The target is a plasmid maintenance system killer protein from Bacillota, or possibly one domain of it. The site is a patch of helices and adjoining loops, where exposed hydrophobic side chains lie among acidic ones, and the binder is an antibody Fv. Every structure and outcome here is a model's prediction, and none comes from an experiment.

Target sequence: MKIIFKNRKLENECLNPKITTRRYGVKMSLKIKQRIVEIRAADTVEQLVEFSIGRCHPLHGSRMGEYAVDLVHPFRMVFTKVNGVSKTVCIIEIVDYH

Starting design: VH: QVQLQESGPGLVKPSETLSLTCTVSGFSVSSSFWHWVRQAPGKGLEWLGVIPTGGETKYNTPFTSRLTISVDTSKNQFSLKLSSVTAADTAVYYCARLSFLEATHWGQGTLVTVSS VL: EIVLTQSPDFQSVTPKEKVTITCRASQSISENLHWYQQKPDQSPKLLIKHASELASGIPSRFSGSGSGTDFTLTINSLEAEDAATYYCQQYLHLPPTFGQGTKLEIK

Here is the predicted structure of the unmutated complex.
Amino acid sequence: MKIIFKNRKLENECLNPKITTRRYGVKMSLKIKQRIVEIRAADTVEQLVEFSIGRCHPLHGSRMGEYAVDLVHPFRMVFTKVNGVSKTVCIIEIVDYH
Amino acid sequence: QVQLQESGPGLVKPSETLSLTCTVSGFSVSSSFWHWVRQAPGKGLEWLGVIPTGGETKYNTPFTSRLTISVDTSKNQFSLKLSSVTAADTAVYYCARLSFLEATHWGQGTLVTVSS
Amino acid sequence: EIVLTQSPDFQSVTPKEKVTITCRASQSISENLHWYQQKPDQSPKLLIKHASELASGIPSRFSGSGSGTDFTLTINSLEAEDAATYYCQQYLHLPPTFGQGTKLEIK
């Protein structure tokens, strides 16, 4: 799948290993890179869920239509489908999920 | 570009374990869905299983008790082990990268014969 | 499991004729169907992706159509090199499944 980011700050935090490492540490930098590679390799969000890639699951309630994958505990990466099409996802947040 | 090459013994005795390795070149094994497919002589294609690197391995239902698929990222390889083989497991075995969004890639296939 | 049924199982065809092969799915797969060509002692080669998209390097005499449950591969003017076995394959639902194959021979 193609990946876009909600904003440039988040894009830099996910894609620039120097920025990611300074903000989150080395383990998070590696895990974020791993998740990006895995999302790019999948054909659909449904495949991420079905194959439990990063324990991918849909979110509920006020976050309906959003999906999460695990990073280094307690962090998660949250993304959405773009325009209801499973070919492109938008990374919207790295969240501390405690 | 992306190339897949199967390797392993061409002859396996009944009740033993069939073991094959697929070597991936031109692409990282860490970034795709890796499949095993087989074809018995004169028969059609039969899907065996898939391993997404970093996700759950899925097996075709008849093989769930005796099939193991694994990845070795350090060697850029993925592997198949099929236990308790019989003559019915005689086939050409293909490793493959199968996707609706990306071009599909197949290994050249390797014949495995199960015989005493 | 989604069963793919191809028709015919076998066909002997004169060069330059039009050939039609069908694939029927046991439930709707939308357009999530590939067509492969396999020659003796070779691995399958992708011809058509997503029911109707010609794969890279495939001659324009090959075309695909269909959606839902009924799919068609067409060879508009058969050439001798098209003698092969053809498979349809779906990847929408696990397990991925293949049709039983259609063997084309040149008469």

Numbering runs sequentially along each chain, following no antibody scheme, and binder residues are marked heavy or light. At the start, heavy Phe33 lies against the target's Ala41, Ala42, Phe51 and Ile53. Heavy Val50, Pro52 and Lys58 join light Leu94 around target Phe51, while heavy Ser99 and the backbone of heavy Phe100 hydrogen-bond to target Asp43.

What happens with heavy Glu102→Leu, in CDR-H3? The variant underperforms in silico, so the starting design remains the reference, the best design so far. The glutamate only grazes target Arg40 and Ala41, and with leucine the complex cannot be modelled reliably. A negative charge near that arginine may be useful, though so faint a contact leaves the cause uncertain.

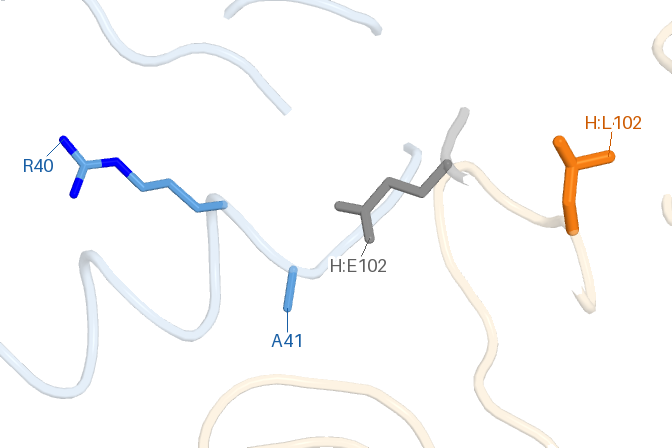
Heavy Glu102→Leu is overlaid on the reference pose near target Arg40 and Ala41, with the old side chain gray, the new one orange and the target's residues blue. Each close-up shows one of several predicted models, with close polar atoms joined by dashes; the text counts only contacts that most of the models share.

Does reversing a charge in CDR-H2, with heavy Glu56→Arg, make a difference? Predicted affinity stays about level, and the reference is unchanged. Both residues form a backbone-to-backbone hydrogen bond with target Phe51. Arginine gives up the glutamate's contact with target Ser52 but hydrogen-bonds to the backbone of target Glu50, which looks like an even trade.

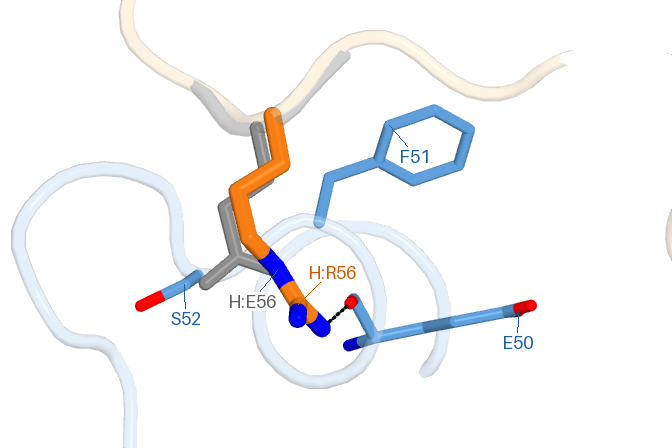
Heavy Glu56→Arg is shown with target Glu50, Phe51 and Ser52.

How does heavy Leu101→Tyr fare in CDR-H3? It brings a predicted gain and becomes the reference. Leucine merely brushes target Ala42 and Asp43, whereas tyrosine rests against target Met1 and Lys87 and makes a backbone hydrogen bond to Asp43. Methionine and the hydrocarbon stem of lysine both offer surface for a ring to cover, so the loop is plausibly better seated.

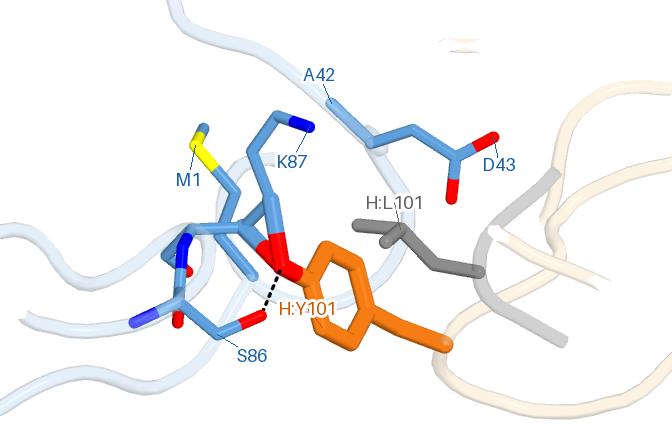
Heavy Leu101→Tyr appears among target Met1, Ala42, Asp43, Ser86 and Lys87.

What if CDR-H2 acquires a side chain through heavy Gly54→His? The mutation is predicted to be tolerated, with no real advantage, and is not carried forward. Glycine has glancing contact with target Glu38 and Ile53, while histidine reaches target Gln34. There seems to be room for a ring here, but a new contact need not improve a design.

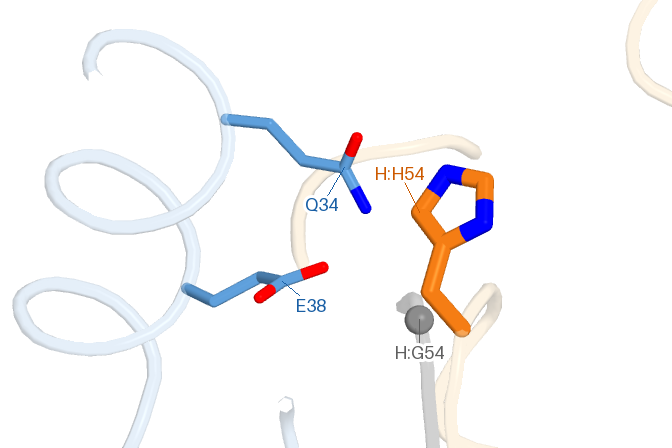
Heavy Gly54→His is drawn beside target Gln34 and Glu38.

And heavy Ser32→Leu, in CDR-H1? Predicted affinity falls, so serine stays. It sits just within reach of target Ala41, and the leucine variant has no dependable placement on the target. One possibility is that a larger side chain disturbs the loop next to heavy Phe33, which covers much of the hydrophobic patch.

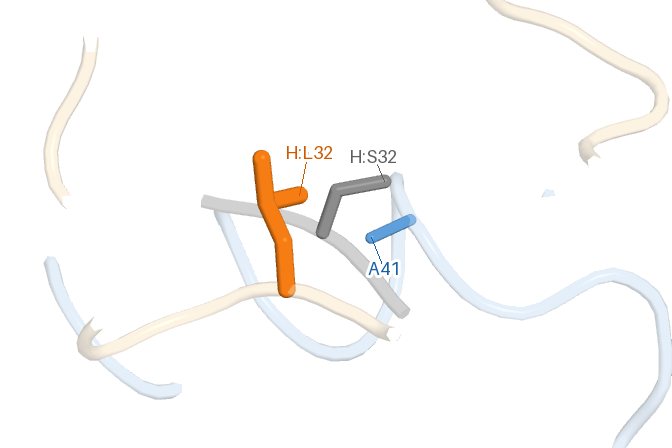
Heavy Ser32→Leu is seen next to target Ala41.

What does moving a side-chain branch do, as in light Leu94→Ile in CDR-L3? The variant performs about like the reference in silico, and leucine is retained. Both isomers make a backbone hydrogen bond to target Glu50 and lean on target Phe51, although isoleucine no longer nestles against Glu50. The shared interactions are probably the ones that matter more.

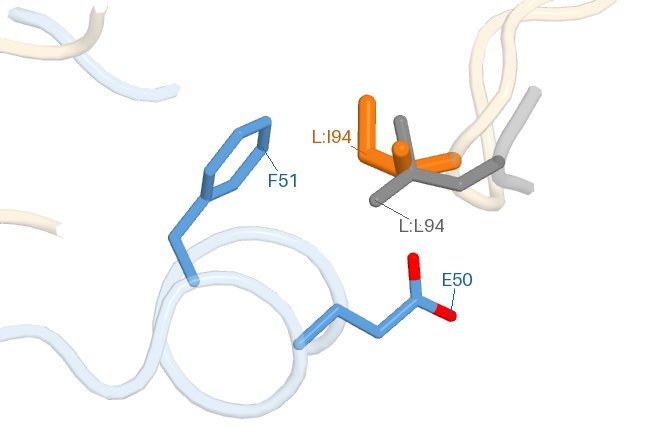
Light Leu94→Ile is shown with target Glu50 and Phe51.

How does CDR-H3 respond to heavy Ser99→Tyr? This variant is expected to be a weaker binder and is set aside. The serine, hydrogen-bonded to target Asp43 in the starting model, touches it only lightly in the current reference. Tyrosine yields no trustworthy complex, so we can only infer that its ring is hard to accommodate where the loop approaches the aspartate.

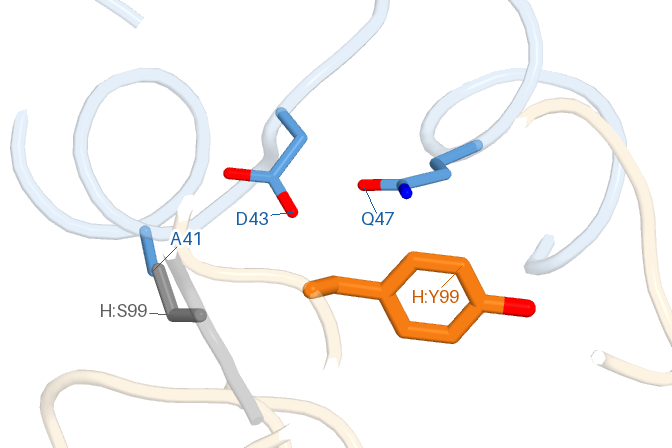
Heavy Ser99→Tyr is pictured with target Ala41, Asp43 and Gln47.

What comes of neutralizing a CDR-H2 charge with heavy Glu56→Gln? The result is a predicted loss, and the reference keeps glutamate. Glutamine preserves the backbone hydrogen bond to target Phe51 but loses the contact with target Ser52. Arginine loses it too, yet adds a hydrogen bond, which may be why it holds level. A simple need for negative charge would not explain both results.

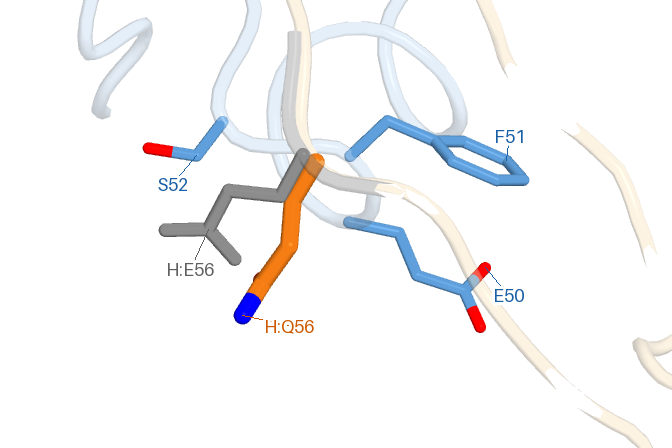
Heavy Glu56→Gln appears beside target Glu50, Phe51 and Ser52.

Where does heavy Leu98→Met, in CDR-H3, leave us? It underperforms the reference in silico and is dropped. Leucine scarcely reaches target Asp43, and methionine makes no consistent contact with the target, so the interface explains little. Perhaps the branched leucine supports the loop better than a more flexible chain does.

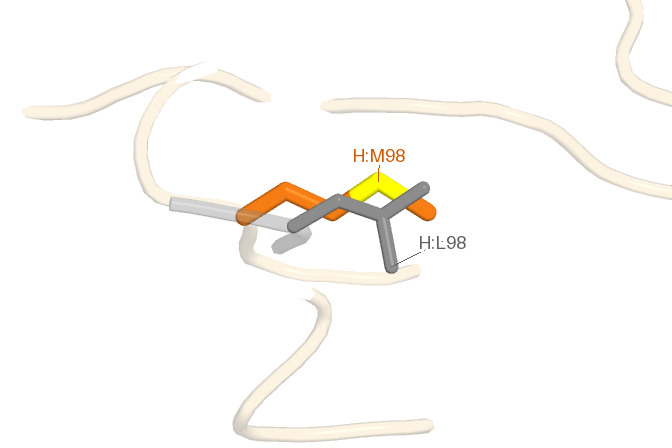
Heavy Leu98→Met is shown with the earlier binder overlaid on the new pose and no target residue near enough to draw.

What about adding a methyl group in the same loop, with heavy Ser99→Thr? The mutation is predicted to be damaging, and serine again stays. In place of the serine's faint contact with target Asp43, we have no reliable model to inspect. Threonine and tyrosine both carry a hydroxyl and both do worse, suggesting that serine's small size or backbone preference matters here.

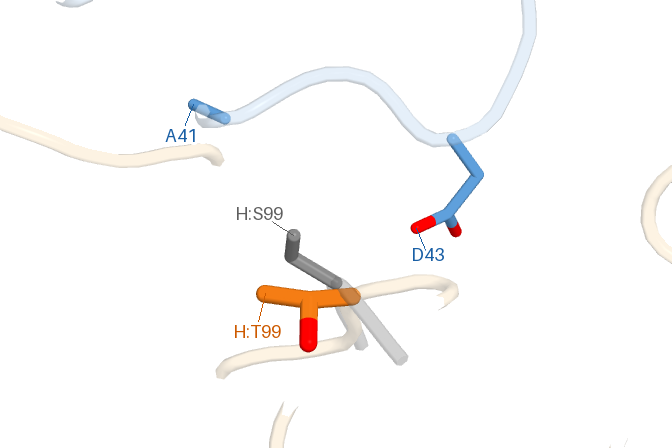
Heavy Ser99→Thr is overlaid on the reference pose beside target Ala41 and Asp43.

What follows from placing an aromatic ring in CDR-H1 with heavy Ser31→Tyr? Predicted affinity falls, leaving the reference as it is. Serine skims target Val37 and Ala41, and the tyrosine variant cannot be positioned with confidence. The helix may pass too close for a large ring, but the contacts do not establish that.

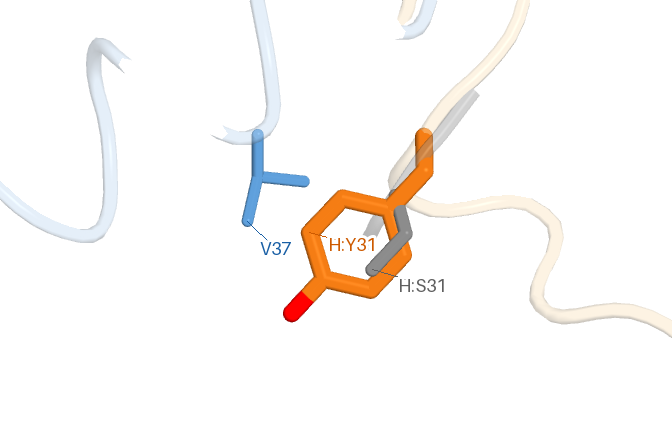
Heavy Ser31→Tyr is drawn near target Val37.

If an acid replaces a CDR-H3 ring, as in heavy Tyr101→Glu, what changes? The variant is roughly neutral in silico, and tyrosine remains in the reference. Its close fit against target Met1 and Lys87 and its backbone hydrogen bond to Asp43 give way to loose contact with those residues and target Lys2. Attraction between glutamate and the lysines might offset the lost interactions.

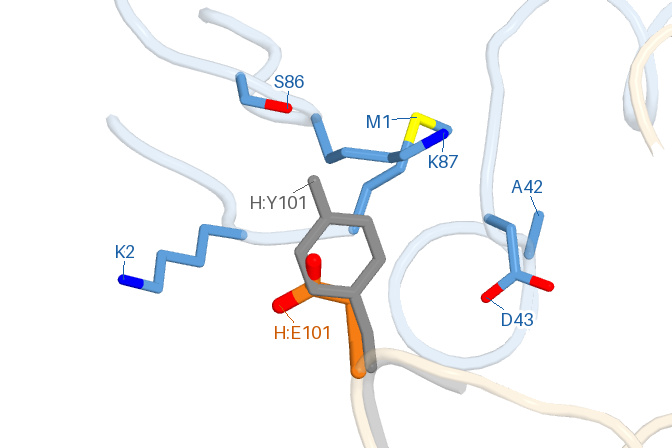
Heavy Tyr101→Glu appears among target Met1, Lys2, Ala42, Asp43, Ser86 and Lys87.

And heavy Tyr101→Ile, at the same position? Predicted affinity rises, and this variant becomes the reference. Isoleucine keeps the contacts with target Met1 and Lys87 and the backbone hydrogen bond to target Asp43, and it also fits closely against that aspartate. Since its isomer leucine ranks below tyrosine, hydrophobicity alone cannot be the reason. Branching next to the backbone may give the shape that suits this surface.

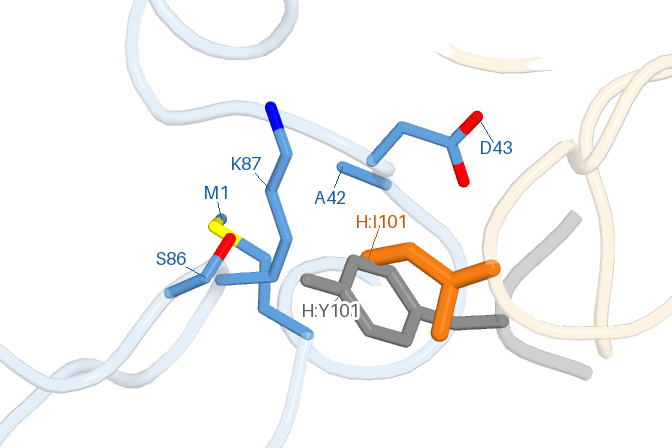
Heavy Tyr101→Ile is shown with target Met1, Ala42, Asp43, Ser86 and Lys87.

How does a smaller, polar residue do in CDR-L3, with light Leu92→Ser? It produces a predicted loss and is not kept. Leucine lies against target Glu46, whereas serine finds no lasting contact, and the hydrogen bond from light His93 to target Glu50 disappears as well. The leucine may therefore both cover target surface and help position its neighbor.

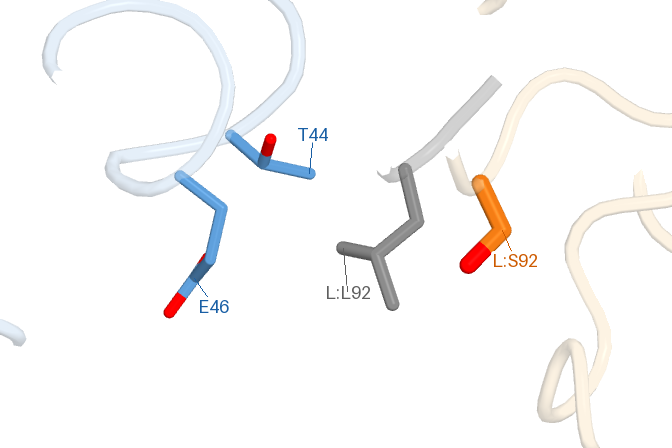
Light Leu92→Ser is pictured beside target Thr44 and Glu46.

What is the effect of heavy Pro52→Leu, in CDR-H2? It outperforms the reference in silico by a wide margin and takes its place. In the preceding reference, proline lies against target Ile53 alone, while leucine spans both Phe51 and Ile53. A longer aliphatic side chain plausibly covers this hydrophobic pair better, and removing the proline ring may let the loop adjust.

Contacts shift elsewhere too. Heavy Phe33 now meets target Gln47, heavy Thr53 meets target Val37, and heavy Lys58 hydrogen-bonds to the backbone of target Phe51. Heavy Val50 loses its contact with Phe51, and light Tyr91 its backbone hydrogen bond to Gln47, so the large predicted gain may reflect a broader resettling of the interface.

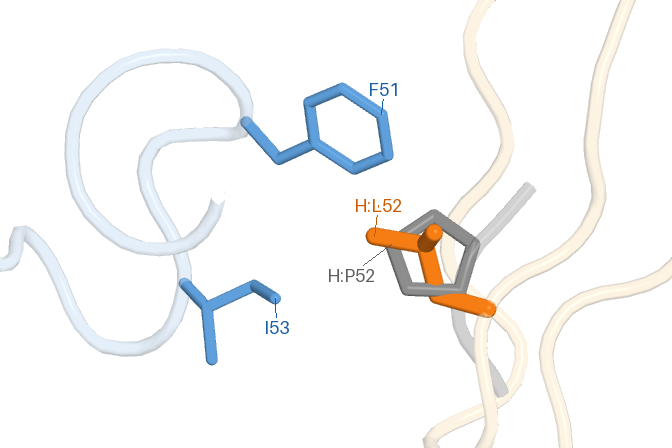
Heavy Pro52→Leu is drawn with target Phe51 and Ile53.

The best design overall carries heavy Pro52→Leu/Leu101→Ile with an unchanged light chain. Its interface is modelled with confidence, and it is expected to be a much stronger binder than the start.

Final design: VH: QVQLQESGPGLVKPSETLSLTCTVSGFSVSSSFWHWVRQAPGKGLEWLGVILTGGETKYNTPFTSRLTISVDTSKNQFSLKLSSVTAADTAVYYCARLSFIEATHWGQGTLVTVSS VL: EIVLTQSPDFQSVTPKEKVTITCRASQSISENLHWYQQKPDQSPKLLIKHASELASGIPSRFSGSGSGTDFTLTINSLEAEDAATYYCQQYLHLPPTFGQGTKLEIK

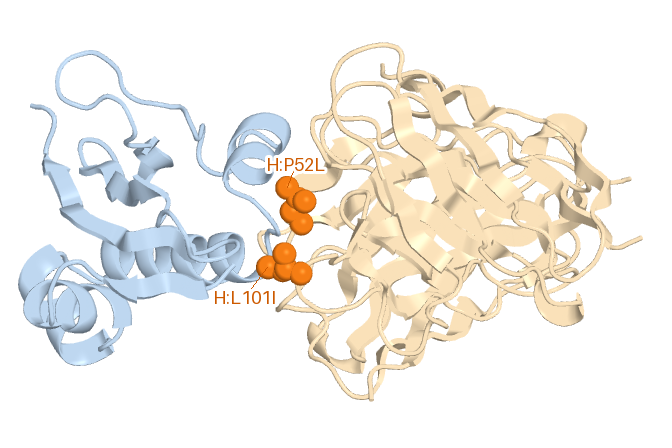
The whole final complex shows the target in pale blue and the binder in pale orange, with the side chains from heavy Pro52→Leu/Leu101→Ile as orange spheres.

What, then, does this target want from a binder? The predictions favor hydrophobic cover over target Phe51 and Ile53, supplied by an aromatic ring at heavy 33 and leucine at heavy 52. Heavy Lys58, light Tyr91 and either leucine or isoleucine at light 94 also surround Phe51. At target Asp43, they favor hydrogen bonds from a small serine at heavy 99 and the backbone of heavy Phe100, with isoleucine at heavy 101 reaching target Met1 and Lys87. Light Tyr91 and His93 add hydrogen bonds to target Gln47 and Glu50 respectively, the latter apparently supported by light Leu92.

The predictions disfavor the larger residues tried in place of heavy Ser31, Ser32 and Ser99, along with glutamine at heavy 56, methionine at heavy 98, leucine at heavy 102 and serine at light 92. Histidine at heavy 54 and arginine at heavy 56 are tolerated without predicted benefit. Several of the sensitive positions hardly meet the target in the models, so sparse contact is no assurance that a residue is free to change.